Interviewer: The target is bacterial inosine 5'-monophosphate dehydrogenase.

Target sequence: MRVKMTLEDVLQGKTKGGVVTADESTLMREAVKMMATNNFGALVITSEGRPAGIVTERDVLRQAAQGEGFLNKPVSEVMTRDIVVGRFSDDVEVAKRVMTDKRFRHMPIMQKGKLVGIVSIGDVVRSQLMTIEAEATYLRDYIRGEYG

Starting minibinder: EELSEEERKERAVNALERIYERNGVEFTDRDRAAFEKLYERYGDDADAFIAAILRYIRMKLEAEMTGEDLDEYGEEDFYEGAEEAAEEYLAEQ

This is the structural model for those sequences.
């Protein structure tokens, strides 16, 4: 029985494994294609094999509002470099607060020095709703007085 | 030994608080007050009460997902939605 929901729980609830990344020299045109084709809300950017930044659909929209010129830029010119990463053991409520306070909606997850996934606010809420709905069925017994 | 209605309300609301905590949701004084009111109104039908609290929780979490402010006005919407869910369940019986 779980004591509290962690980022590991959220990540395990996602339907796919693995993490797709792009090198920092990748052009935004290709990054957008990757995100659209694979239905990714965010793409982790690497430099020399290490996480260096993140590009989100929101970043794409912001750039597109300025015209199509951004498509020829490398992702390194668009990405957010000041990223906050999470770990498996991190408390979901704390992670949500950090994402809200720092105004980002995707958190890469690192474990033992490796990038093991990415968690969004939507992923967290979906996991919370699923688990709460399942757990709420036990309330029926309390309300009816069936547990002594 | 049967539990009193006040004991059942207390257990149900405390269980909800524990469910919130296990799932990373902050359990506020406003949440507790809302659930107590819903229990007082719908607690005679466990399924109606559960329908209400699940709707309340869903609305709250969806608001957090969109980044909406959770002020006193917005929480009235959660409570009203919860009442609607309970009444829909009861109407289907």
């Amino acid at each position: 029985m779980r004591v509290k929901m962690t980022l590991e729980d959220v990540l395990q609830g996602k339907t796919k494994g693995g993490v797709v990344t792009a090198d920092e020299s990748t052009l935004m045109r290709e990054a957008v294609k990757m995100m659209a084709t694979n239905n990714f809300g965010a793409l982790v950017i690497t430099s020399e094999g290490r996480p260096a930044g993140i590009v989100t659909e929101r970043d794409v929209l912001r750039q597109a509002a300025q015209g199509e010129g951004f498509l020829n830029k490398p992702v390194s010119e668009v990405m957010t470099r000041d990223i906050v990463v999470g770990r498996f053991s991190d408390d979901v409520e704390v992670a949500k607060r950090v994402m809200t306070d720092k105004r980002f909606r995707h958190m890469p997850i690192m474990q033992k020095g490796k990038l093991v996934g990415i968690v969004s606010i939507g992923d967290v809420v979906r996991s919370q709703l699923m688990t709460i709905e399942a757990e709420a069925t036990y309330l029926r017994d309390y309300i009816r007085g069936e547990y002594g | 030994e049967e539990l009193s209605e006040e004991e059942r309300k207390e257990r149900a609301v405390n269980a909800l608080e524990r469910i919130y905590e296990r799932n990373g949701v902050e359990f506020t004084d406003r949440d507790r007050a809302a659930f107590e009111k819903l229990y007082e109104r719908y607690g005679d039908d466990a399924d109606a009460f559960i329908a209400a609290i699940l709707r309340y929780i869903r609305m709250k979490l969806e608001a957090e997902m969109t980044g909406e402010d959770l002020d006193e006005y917005g929480e009235e919407d959660f409570y009203e939605g919860a009442e609607e869910a309970a009444e829909e369940y009861l109407a289907e019986q």

Designer: All structures and binding effects discussed here are predicted by computer rather than measured.

Interviewer: The first trial gives the binder aspartate in place of Arg8, glutamate in place of Val25 and leucine in place of Ile50. What happens?

Designer: Arg8 has no lasting contact, Val25 grazes the target's Glu93, Gln128 and Ile132, and Ile50 rests on its Leu139 and Arg140. Predicted binding is greatly reduced, and no reliable bound arrangement emerges. Glu25 may be repelled by Glu93, but the replacements cannot be judged separately.

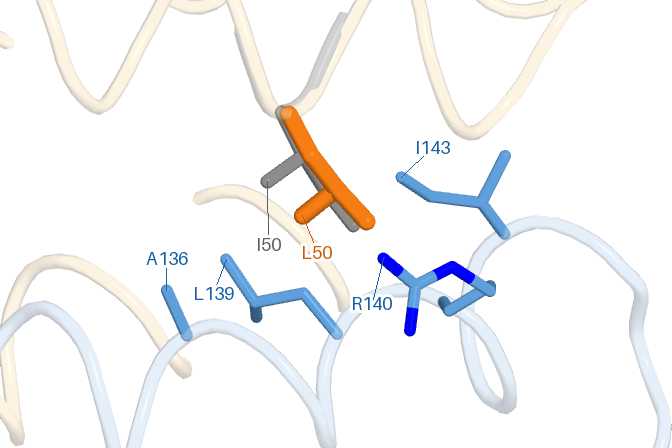
Leucine in place of Ile50, overlaid on the parent's pose near Leu139 and Arg140, with the old side chain gray, the new one orange and target residues blue. These views use one predicted model apiece and draw its polar contacts as dashes; some don't hold up in repeat predictions, and the text doesn't count them.

Interviewer: What about valine in place of Arg11, tyrosine in place of Ala46 and glutamine in place of Ile50?

Designer: Arg11 skims the target's Tyr142 and Tyr147, Ala46 meets Arg140 and Ile143, and Ile50 meets Leu139 and Arg140. This variant is predicted to bind more weakly. Tyr46 hydrogen-bonds to the target's Ala136 backbone, but Val11 and Gln50 make only glancing contacts. The binder also loses Phe49's contact with Ile143 and Asp47's salt bridge to Arg144. Disrupted hydrophobic packing is a plausible cause.

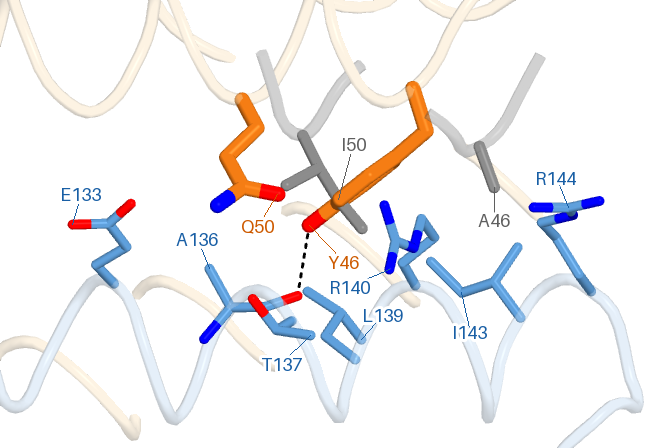
Tyrosine in place of Ala46 and glutamine in place of Ile50, near the target's Ala136, Leu139, Arg140 and Ile143.

Interviewer: And asparagine in place of Arg22, tyrosine in place of Lys37 and lysine in place of Arg58?

Designer: Arg22 hydrogen-bonds through its backbone to the target's Arg2 and Met5, and forms a salt bridge with Glu135. Arg58 touches Leu129 and pairs with Glu133, while Lys37 is off the interface. Predicted binding is essentially unchanged. Asn22 keeps the Met5 bond and Lys58 the Leu129 contact, but both salt bridges disappear, suggesting they contribute little.

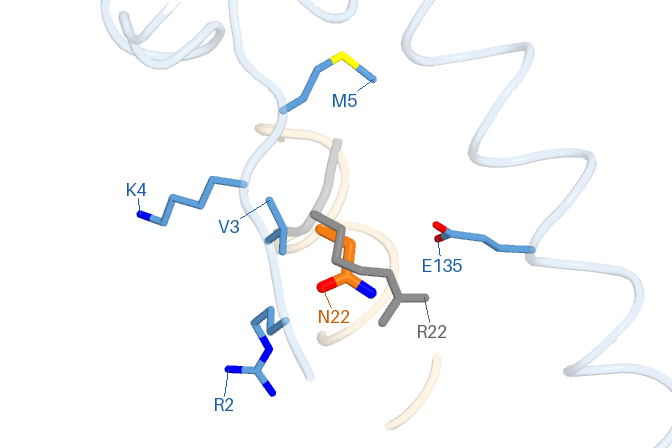
Asparagine in place of Arg22, beside the target's Arg2, Met5 and Glu135.

Interviewer: How does proline in place of Glu5 fare?

Designer: Glu5, early in the binder's first helix, does not engage the target. Predicted binding stays about level. Pro5 makes no contact either, and a helix's first turn generally accommodates proline.

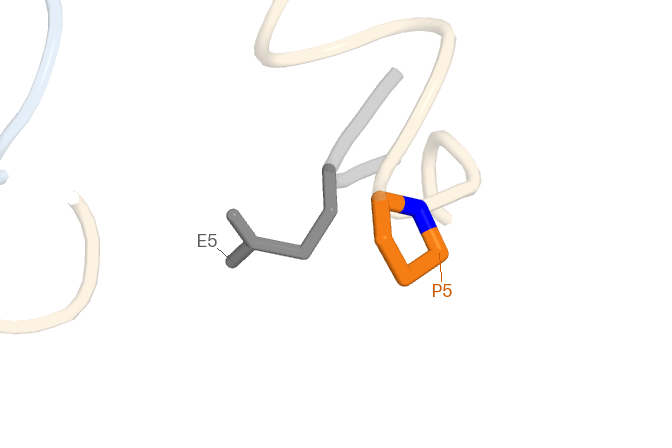
Proline in place of Glu5, with no target residue close enough to show.

Interviewer: What does leucine in place of Met65 do?

Designer: Met65, on the binder's third helix, lies against the target's Ile121, Gly122 and Val125, and its backbone hydrogen-bonds to Arg105. There is no appreciable change in predicted binding. Leucine keeps these contacts, so methionine's particular shape seems unnecessary. The starting design remains the parent.

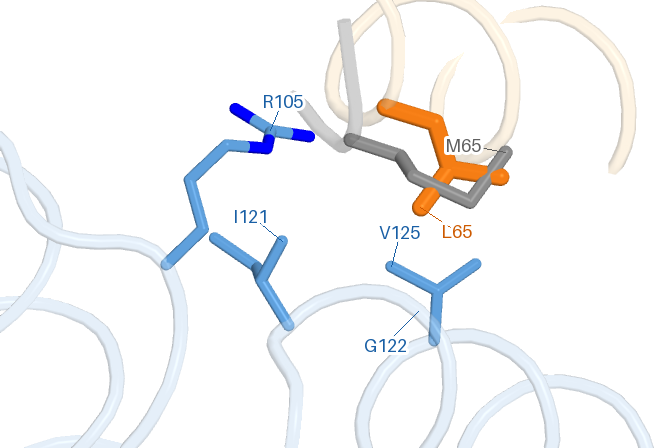
Leucine in place of Met65, with the target's Arg105, Ile121, Gly122 and Val125.

Interviewer: Next come arginine in place of Ala15, tryptophan in place of Tyr39 and glutamate in place of Tyr73.

Designer: Ala15, on the first helix, touches the target's Tyr142, while neither tyrosine has a persistent contact. Predicted binding is improved, and all three replacements enter the new parent. Arg15 spans Leu139 and Tyr142, Trp39 reaches Ile143 from the second helix, and Glu73 stays off the interface. The longer arginine and broader tryptophan probably cover more of this hydrophobic patch, though no single replacement can be credited.

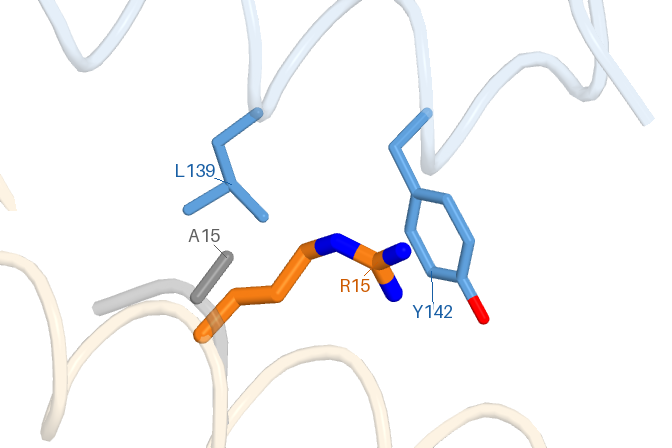
Arginine in place of Ala15, beside the target's Leu139 and Tyr142.

Interviewer: What follows from arginine in place of Glu64?

Designer: Glu64, on the third helix, forms a salt bridge with the target's Lys96. The variant is predicted to bind more weakly than its parent. Arg64 finds no stable partner, probably because an attractive pair has become two positive charges. Glu64 stays.

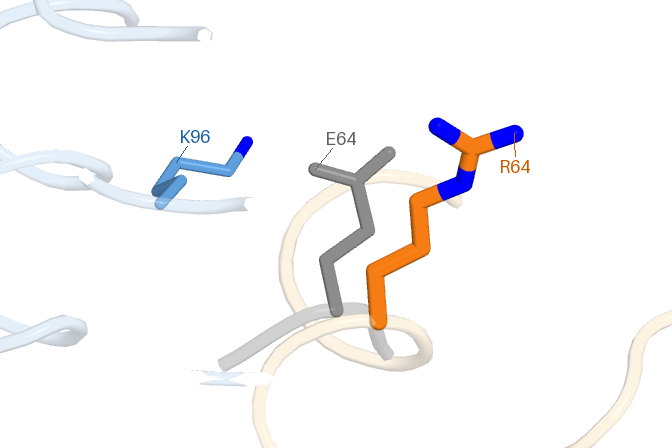
Arginine in place of Glu64, near the target's Lys96.

Interviewer: And glutamate in place of Met65?

Designer: The methionine still touches the target's Ile121, Gly122 and Val125, with its backbone bonded to Arg105. This design is predicted to bind more tightly and becomes the parent. Glu65 keeps those contacts, and the binder's Leu61 regains a contact with Gln128, which hardly explains the gain. Since leucine makes no difference here, the negative charge may suit the target's nearby Arg105 and Arg126, although no salt bridge appears.

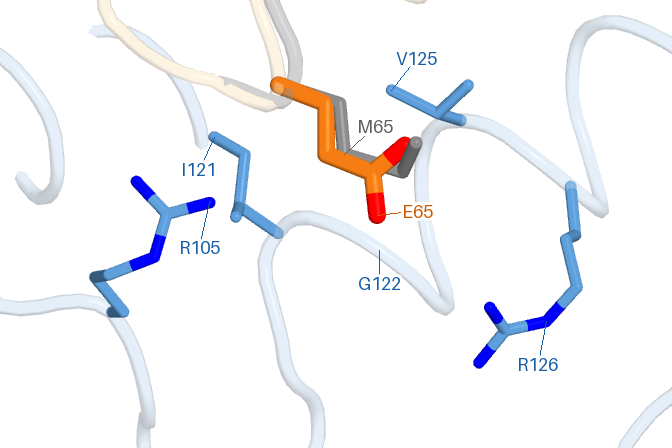
Glutamate in place of Met65, among the target's Arg105, Ile121, Gly122, Val125 and Arg126.

Interviewer: How about lysine in place of Gly24, glutamate in place of Asp45 and methionine in place of Leu54?

Designer: Gly24, in the loop after the first helix, makes a backbone hydrogen bond to the target's Gln128. Asp45 has no regular partner, and Leu54 rests on Glu133 and Ala136. Predicted binding is sharply reduced. Lys24 touches Glu93 but loses the Gln128 bond, and the binder's Arg22 loses its bond to Met5. Glu45 remains unengaged, while Met54 adds Ile132. The loop may need glycine's backbone freedom, though this trial cannot isolate that.

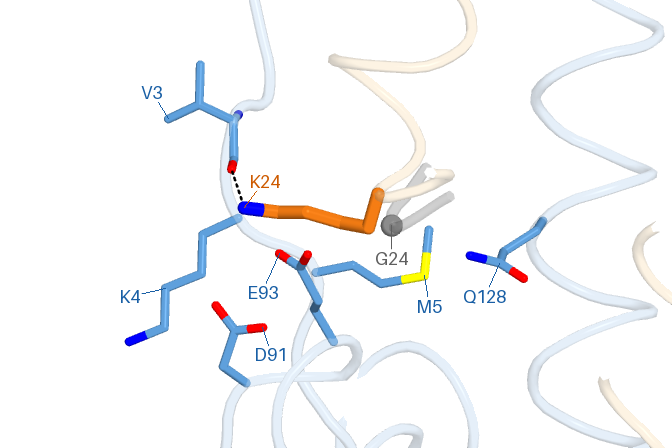
Lysine in place of Gly24, near the target's Met5, Glu93 and Gln128.

Interviewer: Now take threonine in place of Arg22, proline in place of Asp44 and phenylalanine in place of Glu65.

Designer: Arg22 bonds to the target's Met5 and Glu135, Asp44 sits in a loop without lasting contacts, and Glu65 occupies the Ile121 to Val125 patch. The combination is predicted to bind far more weakly. Thr22 keeps Met5 and touches Val3 but loses Glu135, Pro44 grazes Tyr147, and Phe65 retains glutamate's contacts. These shifts do not explain so large a drop. Losing the charge at 65 or stiffening the loop could contribute.

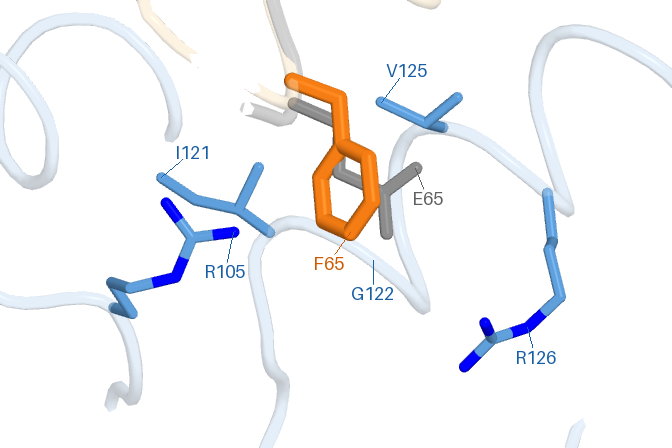
Phenylalanine in place of Glu65, with the target's Arg105, Ile121, Val125 and Arg126.

Interviewer: What about glycine in place of Asp44?

Designer: That aspartate has no consistent partner on the target. Predicted binding is about the same. Gly44 has none either, so the aspartate side chain appears dispensable.

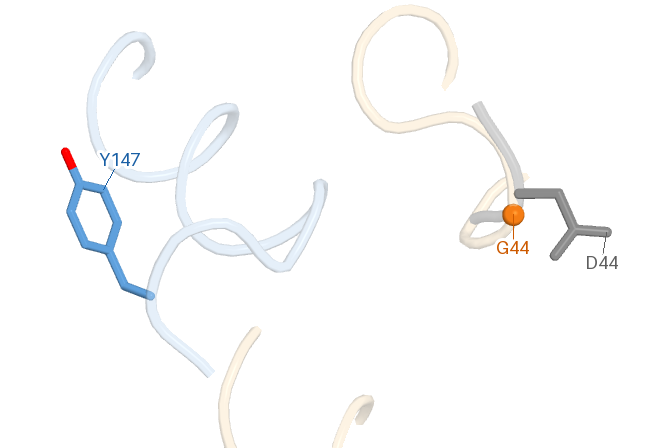
Glycine in place of Asp44, near the target's Tyr147.

Interviewer: And threonine in place of Ser4?

Designer: Ser4 precedes the first helix, clear of the target. The replacement leaves predicted binding effectively unchanged. Threonine is chemically similar and also stays clear.

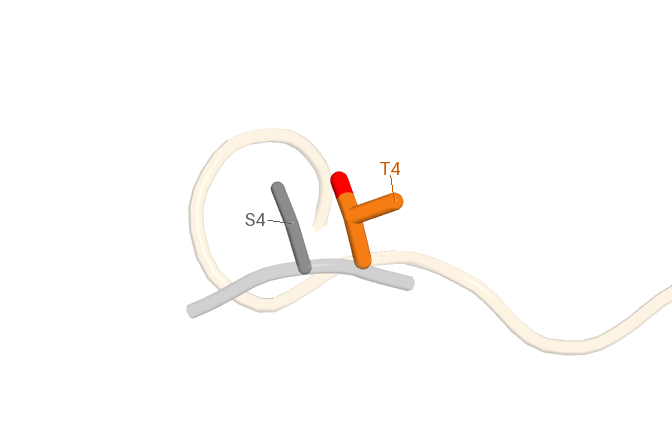
Threonine in place of Ser4, with no target residue in range.

Interviewer: What does proline in place of Glu5 do in the current parent?

Designer: Glu5 still lies outside the interface. Predicted binding again holds steady, and Pro5 gains no contact.

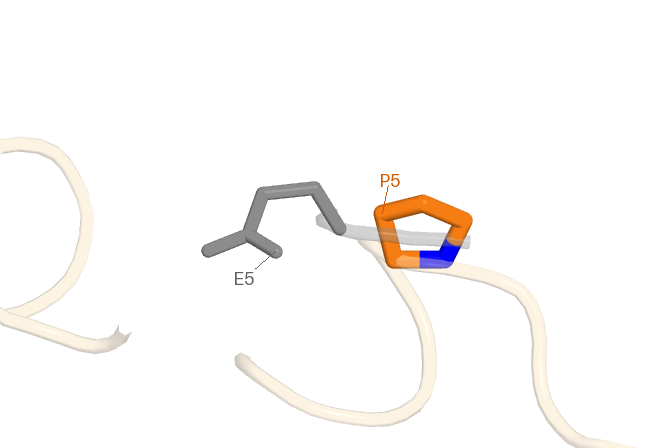
Proline in place of Glu5, with no target residue near enough to draw.

Interviewer: Consider histidine in place of Leu16, lysine in place of Glu21 and glutamine in place of Phe49.

Designer: Leu16 lies against the target's Leu139, Glu21 brushes Lys4, and Phe49 covers Ile143. Predicted binding is severely reduced, with no dependable placement on the target. Putting polar groups against hydrophobic residues is a likely cause, and might also loosen the binder's core. Lys21 could add repulsion from Lys4.

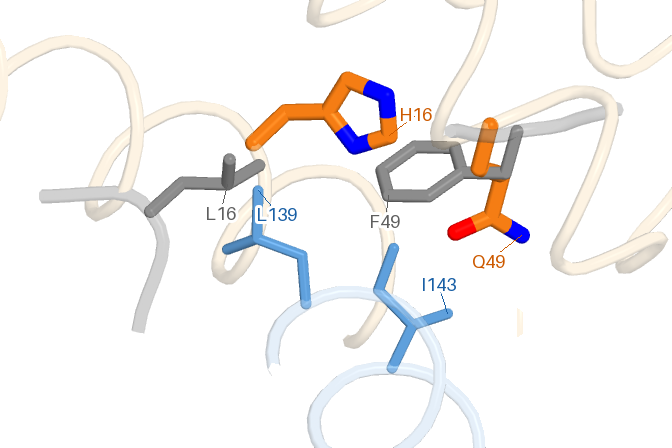
Glutamine in place of Phe49 and histidine in place of Leu16, with the target's Leu139 and Ile143.

Interviewer: How does phenylalanine in place of Ile50 compare?

Designer: Ile50 sits on the target's Leu139 and Arg140. Predicted binding is roughly unchanged. Phe50 additionally reaches Ala136 and Ile143, but the binder's Ala46 and Phe49 lose Ile143. The ring seems to redistribute packing without a net benefit.

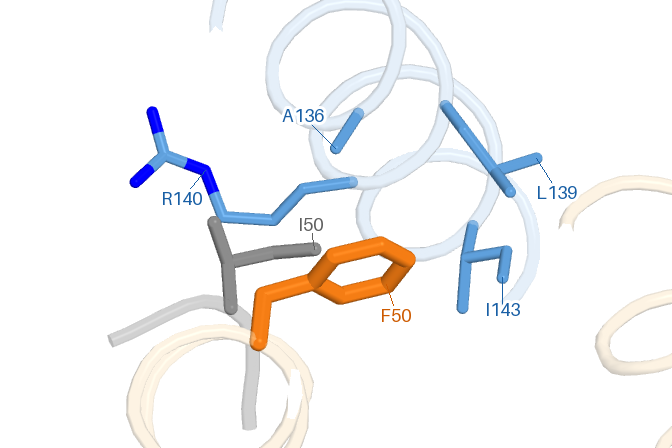
Phenylalanine in place of Ile50, against the target's Ala136, Leu139, Arg140 and Ile143.

Interviewer: And methionine in place of Leu54 on its own?

Designer: Leu54 contacts the target's Glu133 and Ala136. Predicted binding matches the parent's closely. Met54 keeps both and adds Ile132. That suggests the earlier drop involving this replacement comes from its companions, more plausibly Lys24 than the unengaged Glu45.

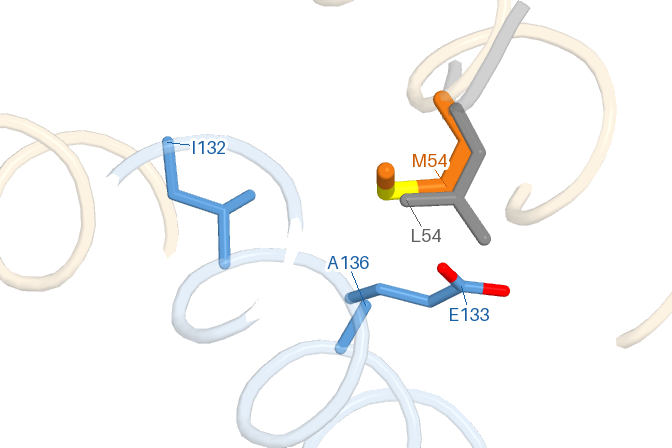
Methionine in place of Leu54, beside the target's Ile132, Glu133 and Ala136.

Interviewer: What about glutamate in place of Arg11, leucine in place of Glu21 and aspartate in place of Glu64?

Designer: In this parent, Arg11 rests on the target's Tyr142, Glu21 skims Lys4, and Glu64 pairs with Lys96. Predicted binding is much the same, so the parent stays. Each new residue keeps its predecessor's partner. Aspartate preserves the salt bridge, suggesting that charge matters more than length at 64.

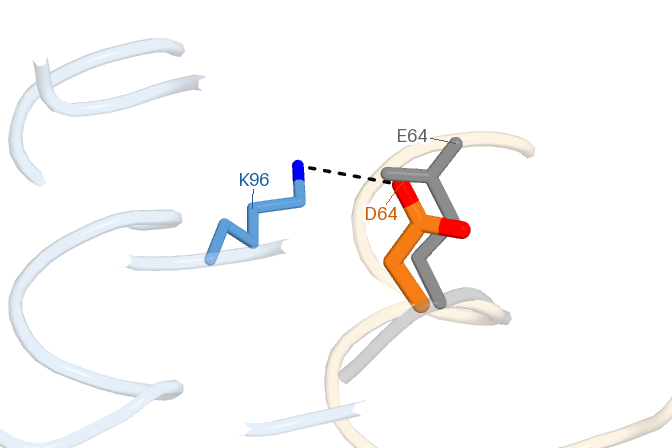
Aspartate in place of Glu64, beside the target's Lys96.

Interviewer: Which design comes out best overall?

Designer: The one carrying Arg15, Trp39, Glu65 and Glu73. It is predicted to bind far more tightly than the starting design, with a confidently modelled interface.

Final sequence: EELSEEERKERAVNRLERIYERNGVEFTDRDRAAFEKLWERYGDDADAFIAAILRYIRMKLEAEETGEDLDEEGEEDFYEGAEEAAEEYLAEQ

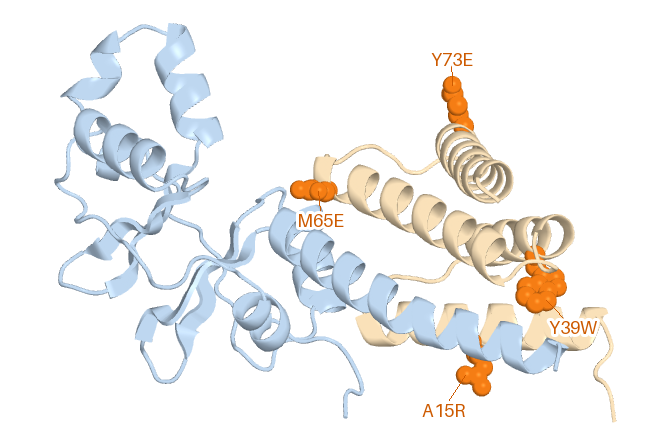
The final complex, with the target pale blue, the binder pale orange and side chains that differ from the start as orange spheres.

Interviewer: What does this target want from a binder?

Designer: The predictions favor hydrophobic coverage of the target's helical face from Val125 to Ile143. The binder's Leu16, Ile19, Phe49, Ile50, Leu54, Ile57 and Leu61 supply it, with phenylalanine tolerated at 50 and methionine at 54. Arg15 and Trp39, favored as part of one combination, extend it over Leu139, Tyr142 and Ile143.

They also favor an acidic residue at binder position 64, facing the target's Lys96, and glutamate at 65. The best design retains Asp47's salt bridges to Arg140 and Arg144, and the hydrogen bonds from binder residues 22 to 24 to Met5, Glu135 and Gln128.

The clearest thing to avoid is arginine at 64. On the less certain evidence of combined replacements, the predictions also argue against polar residues at 16, 49 and 50, glutamate at 25, phenylalanine at 65, and giving up Gly24.